# Reading an interface swap by swap

The target is a digeranylgeranylglycerophospholipid reductase catalytic domain-containing protein from Bacteria; the binder is a 74-residue minibinder.

Target sequence: MAESYDIVVVGAGPAGSNAARTAAQRGAKVLLIDRKQRIGLPVQCAELVSQWISRHASFTPKSIIQSTGEMIVHFPDRTTFKMKGLGYMLDRSLFDKELATSAILAGAEVSTGTKALEFSSGGILIQRDNKKEWVRAKVIIGADGVHSTVARSTQQPSLKVMAALQYEVVLFEPQSYVDIFFHPDYEGGYGWFFPKGRTANVGIGVIAPKTAGLPELLNDFLNLLNRSGKLPRIEIVSKTGGSIPCEPHQQAVFGNILLAGDAAGHAHPITGAGILNGILGGEMAGRISAEAVARGDMNHLANYEAEWREAFGNSLSYGVYKRGVLENNWNKPGIDFNSLIRKTWVGFKEYYEERRKRLTPPNLTFP

Starting binder sequence: NIEEILYELLELIRKYKGRRFELLKIWMEYIVEEYEQTGEISFFILMYIDKIIDNFKEIDKEIYELFLELIDKQ

The predicted pose of the binder on its target:
Amino acid sequence: MAESYDIVVVGAGPAGSNAARTAAQRGAKVLLIDRKQRIGLPVQCAELVSQWISRHASFTPKSIIQSTGEMIVHFPDRTTFKMKGLGYMLDRSLFDKELATSAILAGAEVSTGTKALEFSSGGILIQRDNKKEWVRAKVIIGADGVHSTVARSTQQPSLKVMAALQYEVVLFEPQSYVDIFFHPDYEGGYGWFFPKGRTANVGIGVIAPKTAGLPELLNDFLNLLNRSGKLPRIEIVSKTGGSIPCEPHQQAVFGNILLAGDAAGHAHPITGAGILNGILGGEMAGRISAEAVARGDMNHLANYEAEWREAFGNSLSYGVYKRGVLENNWNKPGIDFNSLIRKTWVGFKEYYEERRKRLTPPNLTFP
Amino acid sequence: NIEEILYELLELIRKYKGRRFELLKIWMEYIVEEYEQTGEISFFILMYIDKIIDNFKEIDKEIYELFLELIDKQ
């Protein structure tokens, strides 16, 4: 006989583990699956988050490598700006494991090395130990990342993504702040230098059509950091890359399917930050799914759509608009690049100015 | 000044009930706590509350106008 669960969560990242924990705490029978054998590995993240994530997820100081207090934004003309924000550099490998552990302690079952293959209103086809089996589920939560199999099953258009490449390098001079570098060569994106205790995450993100040039751009960026004295020697201990969604899906609820985290496109379109949104959306998805099961009413799942949109969805929509401003103007002859960045980066006052002048988006114009 | 606007916003917002307002109260508490530690409004949090506040244009003009003043002084 097929195994039966109230809720199956696909993906044991922050969004999925938090959804599984929340649903299990509310008495639902939960299966959390992940295709990877080891939760949290490989790490594919710059690992910077707001310190306020500690109020929305249960993890220990072991997952925090370093605190940060400010971001320094660098322009090509070498002007800089400081922005305050209390942040953490996480060890995502430990963080993801701690969140999955919390889900297990709350009563969820976890199955690693387990792939989601097909989805229906009555369940999910999984593969583990080279065997395929149907598992019954009343609700399926897709939290399986930017290349989500669950999201694909909803047949929505593919999301626009950014491509990123990052090295972890040895950090010779400690620092308590993070650095962001804007340059016309980093088309649609930026370079970063994020201290991580005795190492730093150093990377570049660009719009997807520019992915092929990304290794050369990162090497050039490292050389720039070396010549400036910011990185006295280039000593690489790890490499990673990936895609980051630049827009949310139009819908996050499809029958008995909910999408959370990167699978829903819940990363900020300008910054790429998605861990906190995944944690918040995971809690909402898990809670509302457990409520729907307890009530015997799958129409209740629609409340997830309303909740995430109210919590952060309108912020993401504004980010999509700003992404368009950024990309449409990036290569215009005579563009004031610094002014473009100030209008499109969340830490600048200019990002918010259109709120004061206009509340309806179709008639937006730029100086 | 920014500190006075922040405390007034938090007080005005706390009188509202419902789940939709609970997240806003939480974000405002985080902004106030971080401001007390750093003297500045967190760039991490501001982007979350910016679009929630639009709902207050029709609900509570005083909250909406105070938030606009806050952004202007940032």
């Amino acid at each position: 006989m097929a195994e039966s669960y109230d809720i199956v969560v696909v993906g044991a990242g922050p969004a999925g583990s938090n959804a599984a924990r929340t649903a299990a705490q509310r008495g639902a029978k939960v299966l959390l699956i992940d295709r990877k054998q080891r939760i949290g590995l490989p790490v594919q993240c710059a690992e910077l988050v707001s310190q306020w994530i500690s109020r929305h997820a249960s993890f220990t100081p072991k997952s925090i490598i370093q605190s940060t207090g400010e971001m320094i934004v660098h322009f090509p003309d070498r002007t800089t700006f400081k922005m305050k924000g209390l942040g953490y550099m996480l060890d995502r490998s430990l963080f993801d494991k701690e969140l999955a552990t919390s889900a297990i302690l709350a009563g969820a079952e976890v199955s690693t090395g387990t792939k989601a293959l097909e989805f229906s209103s009555g369940g999910i086809l999984i593969q583990r130990d080279n065997k395929k089996e149907w598992v019954r589920a009343k609700v399926i939560i897709g939290a399986d990342g930017v290349h989500s199999t669950v999201a694909r099953s909803t047949q929505q258009p593919s999301l626009k993504v950014m491509a990123a490449l990052q090295y972890e390098v040895v950090l010779f001079e400690p620092q308590s702040y993070v650095d962001i570098f804007f340059h016309p060569d980093y088309e649609g994106g930026y370079g970063w230098f994020f201290p991580k205790g005795r190492t730093a995450n150093v990377g570049i993100g660009v719009i997807a059509p520019k992915t092929a040039g990304l290794p050369e751009l990162l090497n050039d960026f490292l050389n720039l950091l070396n010549r400036s004295g910011k990185l006295p020697r280039i000593e690489i201990v790890s490499k990673t890359g990936g895609s980051i969604p630049c827009e949310p899906h139009q819908q996050a609820v499809f029958g008995n399917i909910l999408l959370a985290g990167d699978a829903a496109g819940h990363a900020h379109p300008i910054t790429g930050a998605g861990i906190l949104n995944g944690i918040l959306g995971g809690e909402m998805a898990g809670r509302i799914s457990a409520e729907a099961v307890a009530r015997g009413d799958m129409n209740h799942l629609a409340n997830y759509e309303a909740e995430w949109r109210e919590a952060f969805g309108n912020s993401l929509s504004y980010g999509v608009y700003k992404r368009g401003v950024l990309e449409n103007n990036w290569n215009k002859p005579g563009i004031d690049f610094n002014s473009l960045i100030r209008k499109t980066w969340v830490g600048f006052k200019e990002y918010y100015e259109e709120r004061r002048k206009r509340l309806t988006p179709p008639n937006l114009t730029f100086p | 000044n920014i500190e006075e606007i922040l405390y007034e916003l938090l007080e005005l917002i706390r009188k509202y009930k419902g789940r939709r307002f609970e997240l806003l109260k939480i974000w405002m508490e985080y902004i106030v706590e971080e401001y007390e530690q750093t003297g500045e409004i967190s760039f991490f949090i501001l982007m979350y509350i910016d679009k929630i506040i639009d709902n207050f244009k029709e609900i509570d003009k005083e909250i909406y106008e105070l938030f606009l003043e806050l952004i202007d002084k940032q």

The binder lays three helices on the target. In helix 2, Trp27 and Tyr30 meet a patch including Trp52, His56 and Leu280 of the target, while Arg19 pairs with Glu307 and Glu33 with Arg55. In helix 3, Phe43 and Phe44 cover the stretch around Lys84 to Gly87, and Asp50 and Asp54 face Arg355. Helix 4 adds Asp72 against Arg356. Every structure and every binding effect described here is computed; none has been measured in a laboratory.

Each mutant is compared with the parent, the best design so far.

## 1. Met47Leu

What happens when Met47, in helix 3, becomes leucine? The mutant ranks far lower, and the parent stays. Met47 touches the target's His268 and Val346, and its backbone hydrogen-bonds to Ser315. Leu47 keeps all of this. Nearby, Phe43 trades Lys84 and Gly85 for Trp345 and Val346, but the contacts don't explain so large a drop.

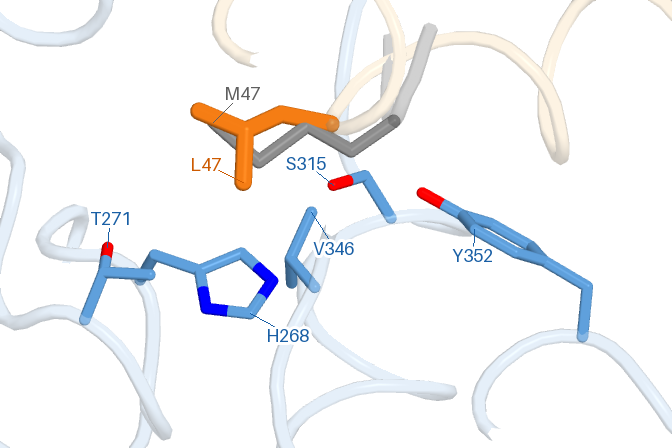
Met47Leu, with the old side chain in gray, the new one in orange and target residues, including His268, Ser315 and Val346, in blue. These views use one predicted model apiece and draw its polar contacts as dashes; the description keeps to bonds found in a majority of the models.

## 2. Ile26Thr/Phe43Ile

Can Ile26 become threonine while Phe43 becomes isoleucine? The predicted effect is neutral, so the parent stays. Residue 26 sits only at the edge of the target's His56 in both versions. Ile43 loses contact with Lys84 and Gly85 but keeps Met71, Met83 and the backbone-to-backbone hydrogen bond with Lys84. Perhaps a smaller greasy side chain is enough beside the two methionines.

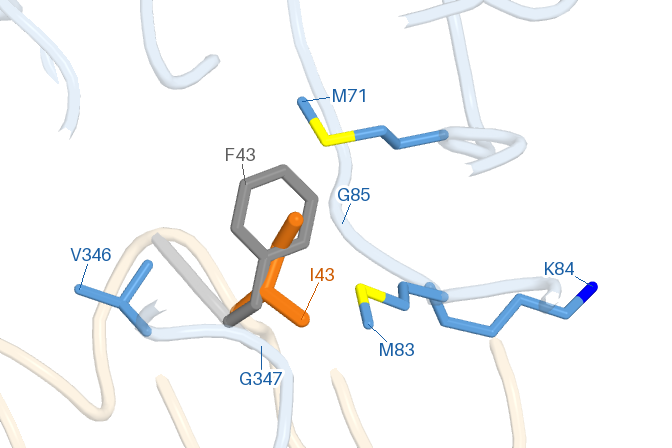
Phe43Ile beside target residues Met71, Met83, Lys84 and Gly85.

## 3. Ile53Glu

What does a negative charge do at position 53 of helix 3? It is predicted to be very harmful, and the parent stays. Ile53 lies at the margin of the target's Arg355. Glu53 finds no lasting contact there, despite its opposite charge. Elsewhere Arg20 loses Glu310, Trp27 loses Leu280 and Glu33 loses Trp52. The lost greasy side chain may matter, but the contacts explain the result only in part.

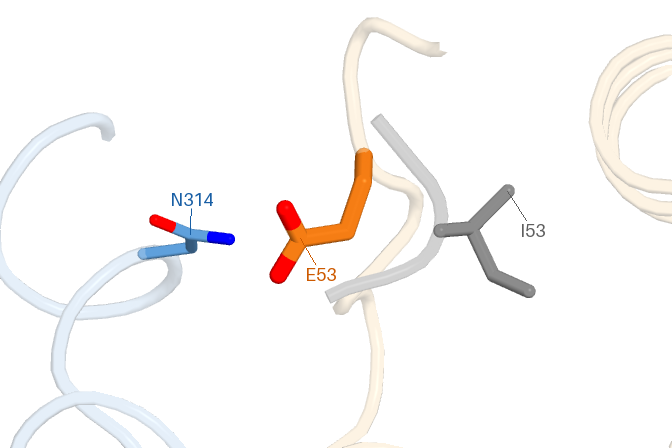
Ile53Glu, with the old binder laid onto the new pose, near target residue Asn314.

## 4. Glu40Tyr

Does tyrosine suit position 40, in the loop before helix 3? This mutant is expected to be a much weaker binder, and the parent stays. Glu40 and Tyr40 both rest against the target's Lys84. What disappears is the negative charge beside a positive one, a likely part of the cost. Farther off, Arg20 also loses its contact with Glu310.

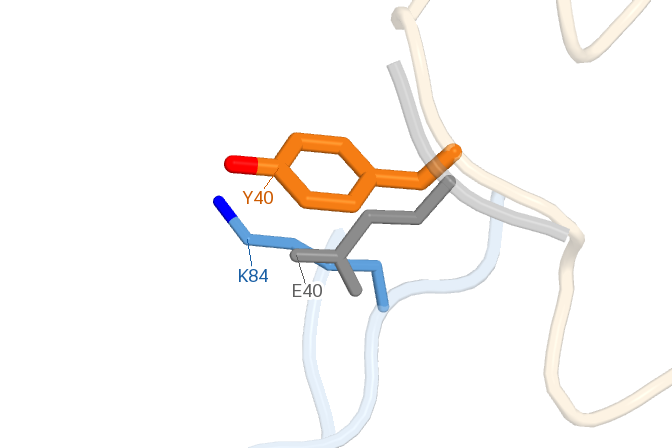
Glu40Tyr beside target residue Lys84.

## 5. Phe67Met

How does helix 4 take methionine in place of Phe67? The mutant ranks lower, and the parent stays. Neither side chain has a steady contact with the target, so the swap site itself explains nothing. The clearest change is distant: Arg19 loses its salt bridge with Glu307, which may contribute.

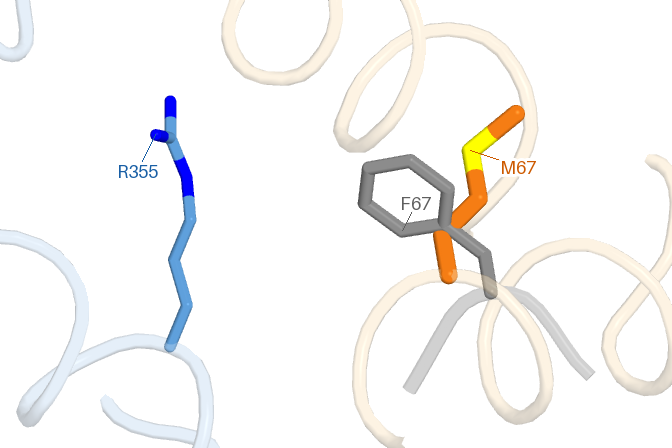
Phe67Met, with target residue Arg355.

## 6. Tyr48Thr/Asp54Gln

What if two helix 3 residues change together, Tyr48 to threonine and Asp54 to glutamine? The predicted effect is strongly negative, and the parent stays. Tyr48 touches the target's Leu276, Asn277 and Phe312 and hydrogen-bonds to Asn277; Asp54 forms a salt bridge with Arg355. The model cannot place either replacement reliably. Losing an aromatic ring and a negative charge plausibly hurts, but the two losses can't be separated.

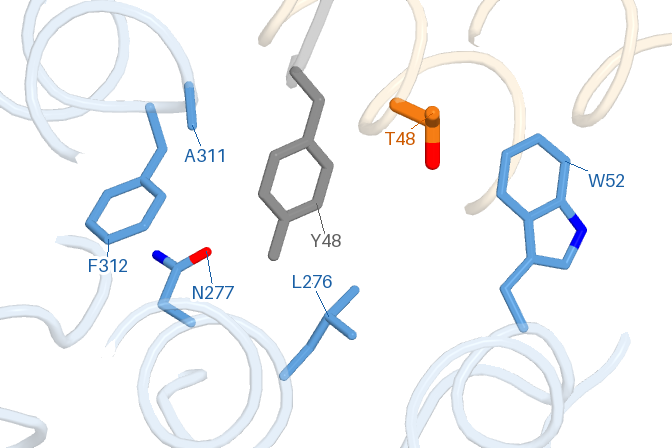
Tyr48Thr among target residues Trp52, Leu276, Asn277, Ala311 and Phe312.

## 7. Phe44Tyr/Tyr48Phe

Can helix 3 carry tyrosine at 44 and phenylalanine at 48? The mutant ranks level with the parent, which stays. The binder settles differently. Tyr44 gives up Leu48, Val49, Leu86 and Gly87 of the target, keeps Ser50 and Gly85, and reaches Trp52. Phe48 loses its former contacts and the hydrogen bond to Asn277, and now meets Trp52. Both positions stay aromatic, which may be why the pair is tolerated.

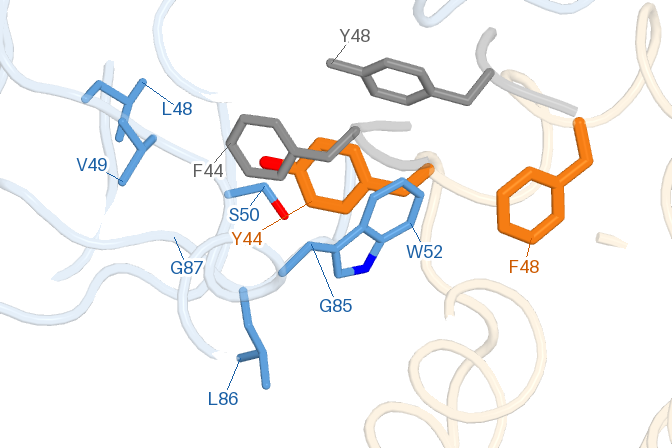
Phe44Tyr and Tyr48Phe near target residues including Ser50, Trp52, Gly85 and Leu86.

## 8. Asp54Trp/Ile71Phe

What do two larger aromatics do, tryptophan at 54 in helix 3 and phenylalanine at 71 in helix 4? The mutant ranks higher and becomes the parent, carrying both swaps. Trp54 gives up the salt bridge with the target's Arg355 but lies against Arg355 and Asn314. Phe71 rests firmly on Phe348, Lys349 and Tyr352, where Ile71 only grazed the last two. The added aromatic surface may help, though the binder also shifts and neither swap is tested alone.

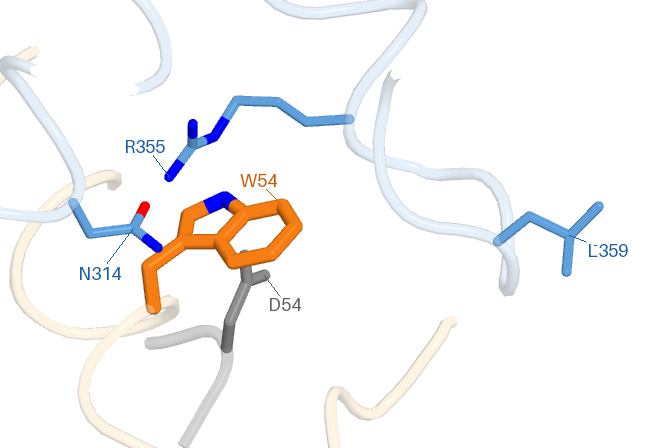
Asp54Trp with target residues Asn314, Arg355 and Leu359.

## 9. Leu23Arg/Thr38Val/Phe44Tyr/Lys61Glu

And four swaps at once: arginine at 23 and valine at 38 in helix 2, tyrosine at 44 in helix 3, glutamate at 61 in helix 4? The result is expected to be a stronger binder, and all four carry forward. Arg23 keeps Ala311 and adds a salt bridge with the target's Glu307, though Arg287 is close by. Val38 touches Lys84 and Leu86, where Thr38 merely brushed Leu86. Tyr44 loses Trp52 but keeps Ser50, Gly85 and Leu86. Glu61 forms a salt bridge with Arg358, where Lys61 sat near Arg356. Better-matched charges are a reasonable explanation, but no single swap can claim the gain.

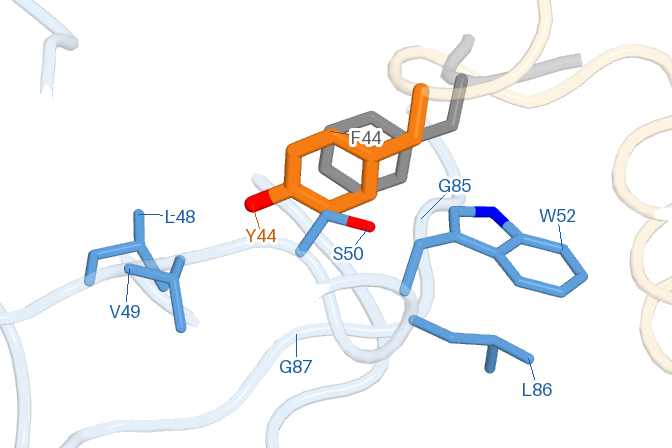
Phe44Tyr near target residues including Ser50, Trp52, Gly85 and Leu86.

## 10. Trp54Ser

Now that position 54 holds tryptophan, what does serine do there? It is predicted to be helpful, and this mutant becomes the parent. Trp54 touches the target's Asn314 and Arg355; Ser54 keeps only Asn314. The swap is made alone, so the gain belongs to it, yet a smaller contact doesn't show why.

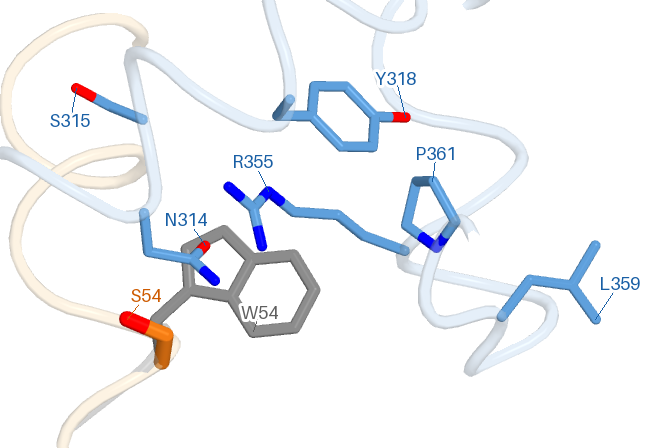
Trp54Ser near target residues including Asn314, Ser315 and Arg355.

## 11. Tyr48Phe/Phe71Leu

Does the parent need the hydroxyl of Tyr48 and the ring of Phe71? Together, these swaps look harmless: the mutant ranks about level, and the parent stays. Phe48 keeps the target's Trp52 and Leu276 but loses the hydrogen bond to His56. Leu71 keeps Tyr352 and Arg355 and adds Arg356. The greasy contact that remains probably makes up for the lost hydrogen bond.

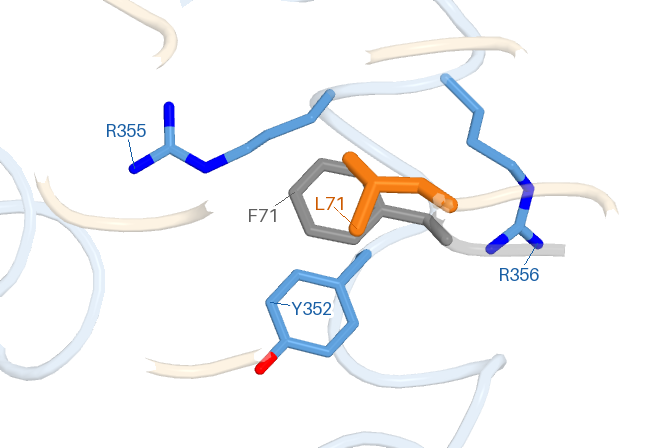
Phe71Leu beside target residues Tyr352, Arg355 and Arg356.

## 12. Gln37Ser/Ser42Tyr/Tyr44Thr/Tyr64Trp

What follows from serine at 37, tyrosine at 42, threonine at 44 and tryptophan at 64? The mutant ranks far lower, and the parent stays. Ser37 loses the target's Leu86, while Tyr42 spreads from Lys84 onto Gly85 and Leu86. Thr44 keeps Ser50 but loses Gly85, Leu86 and the hydrogen bond to the backbone of Val49. Trp64 moves from Arg358 to Arg355 and Arg356. The loss of Tyr44's ring is one plausible cause, but the binder also shifts and the four swaps can't be untangled.

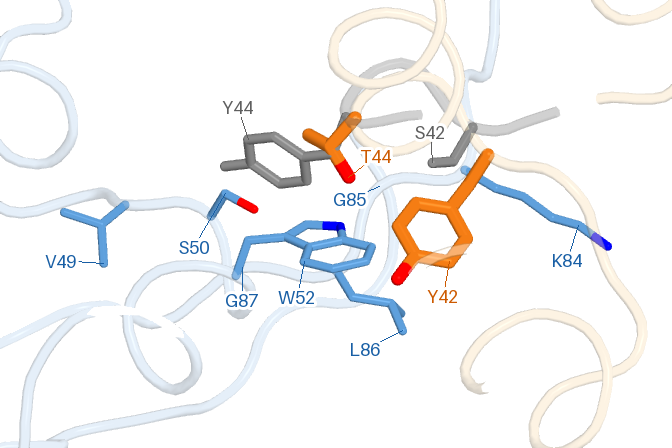
Tyr44Thr and Ser42Tyr near target residues including Val49, Ser50, Lys84, Gly85 and Leu86.

## 13. Arg19Val/Glu33Ser

Can helix 2 give up two charges, with valine at 19 and serine at 33? The predicted effect is negative, and the parent stays. Arg19 sits near the like-charged Arg287 of the target; Val19 touches nothing steadily. Glu33 has a salt bridge with Arg55, which Ser33 replaces with a hydrogen bond. Losing that charge pair may be costly, though the binder also shifts and both swaps are involved.

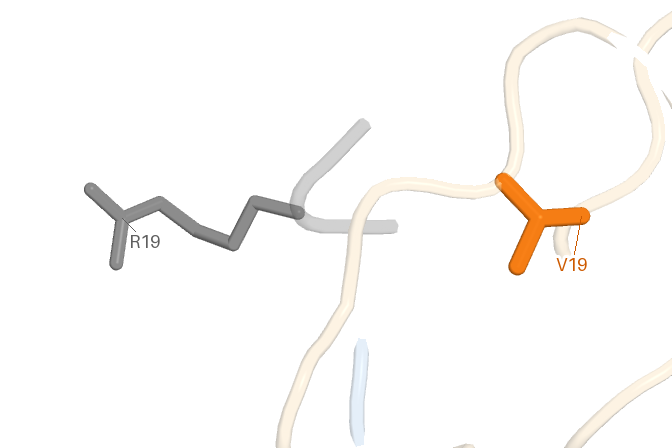
Arg19Val, with the old binder laid onto the new pose and no target residue close enough to be drawn.

## 14. Gln74Arg

What does arginine do at position 74, at the binder's far end? Very little: the mutant ranks about the same, and the parent stays. Gln74 hydrogen-bonds to the backbone of the target's Gly347 and Lys349. Arg74 keeps the first bond, loses the second and gains contact with Met83. These changes may simply cancel out.

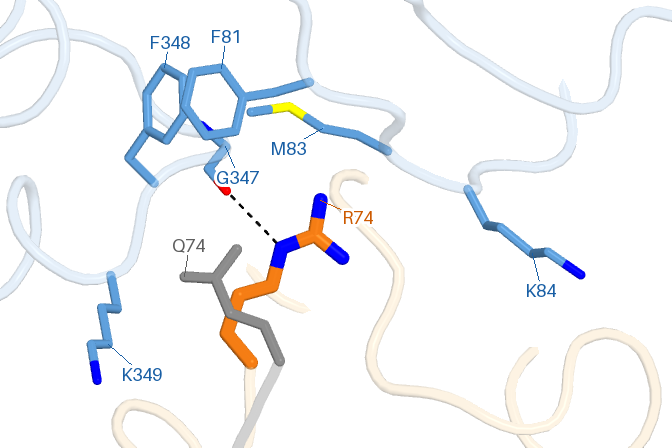
Gln74Arg near target residues including Met83, Gly347 and Lys349.

## 15. Arg20Met/Ile53Pro

How does the parent respond to methionine at 20 in helix 2 and proline at 53 in helix 3? This mutant is expected to be a far weaker binder, and the parent stays. Arg20 rests on the target's Glu310 and Ile53 on Arg355; neither replacement keeps a steady contact. Proline tends to disrupt helices, a likely factor, but the pair can't be split.

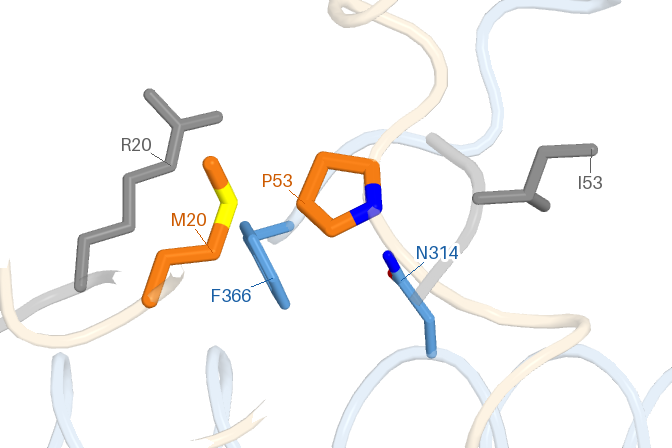
Ile53Pro and Arg20Met, with the old binder laid onto the new pose, near target residues Asn314 and Phe366.

## The best design

The overall best is the Trp54Ser mutant, predicted to rank far above the start. It differs from the start by Leu23Arg, Thr38Val, Phe44Tyr, Asp54Ser, Lys61Glu and Ile71Phe.

Final binder sequence: NIEEILYELLELIRKYKGRRFERLKIWMEYIVEEYEQVGEISFYILMYIDKIISNFKEIDEEIYELFLELFDKQ

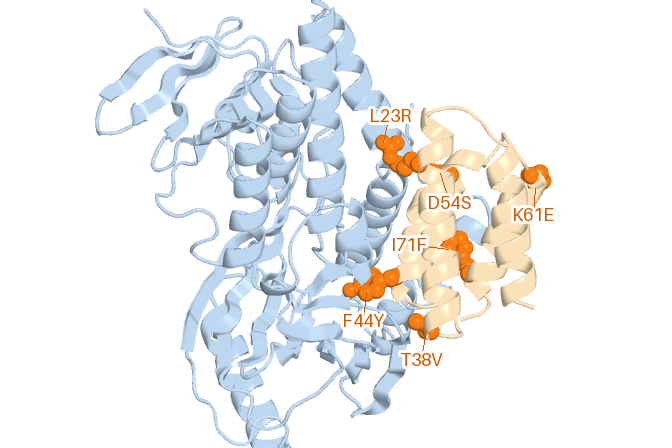
The whole final complex, with the target in pale blue, the binder in pale orange and the side chains that differ from the start as orange spheres.

## What this target wants from a binder

The predictions favor a greasy, largely aromatic core. Trp27 and Tyr30 cover the target's patch around Trp52 and His56, though neither is tested by a swap. Position 48 accepts tyrosine or phenylalanine, while threonine appears only in a pair that falls far. Position 44 likewise takes either aromatic, and threonine there again belongs to a losing group. Position 43 seems to need only a greasy side chain, and 71 accepts phenylalanine or leucine.

Around that core, charges should match. The target's Arg55, Arg355, Arg356 and Arg358 face Glu33, Asp50, Asp72, and Glu61 with Glu65. Arg23 answers Glu307. Serine serves well at 54, so a salt bridge there is not essential.

The clearest warnings come from swaps made alone: keep Met47, Ile53 and Glu40, and preferably Phe67, even where the contacts don't say why. Proline at 53 and the loss of charge at 19, 20 or 33 also look risky, but those swaps were only tested in pairs.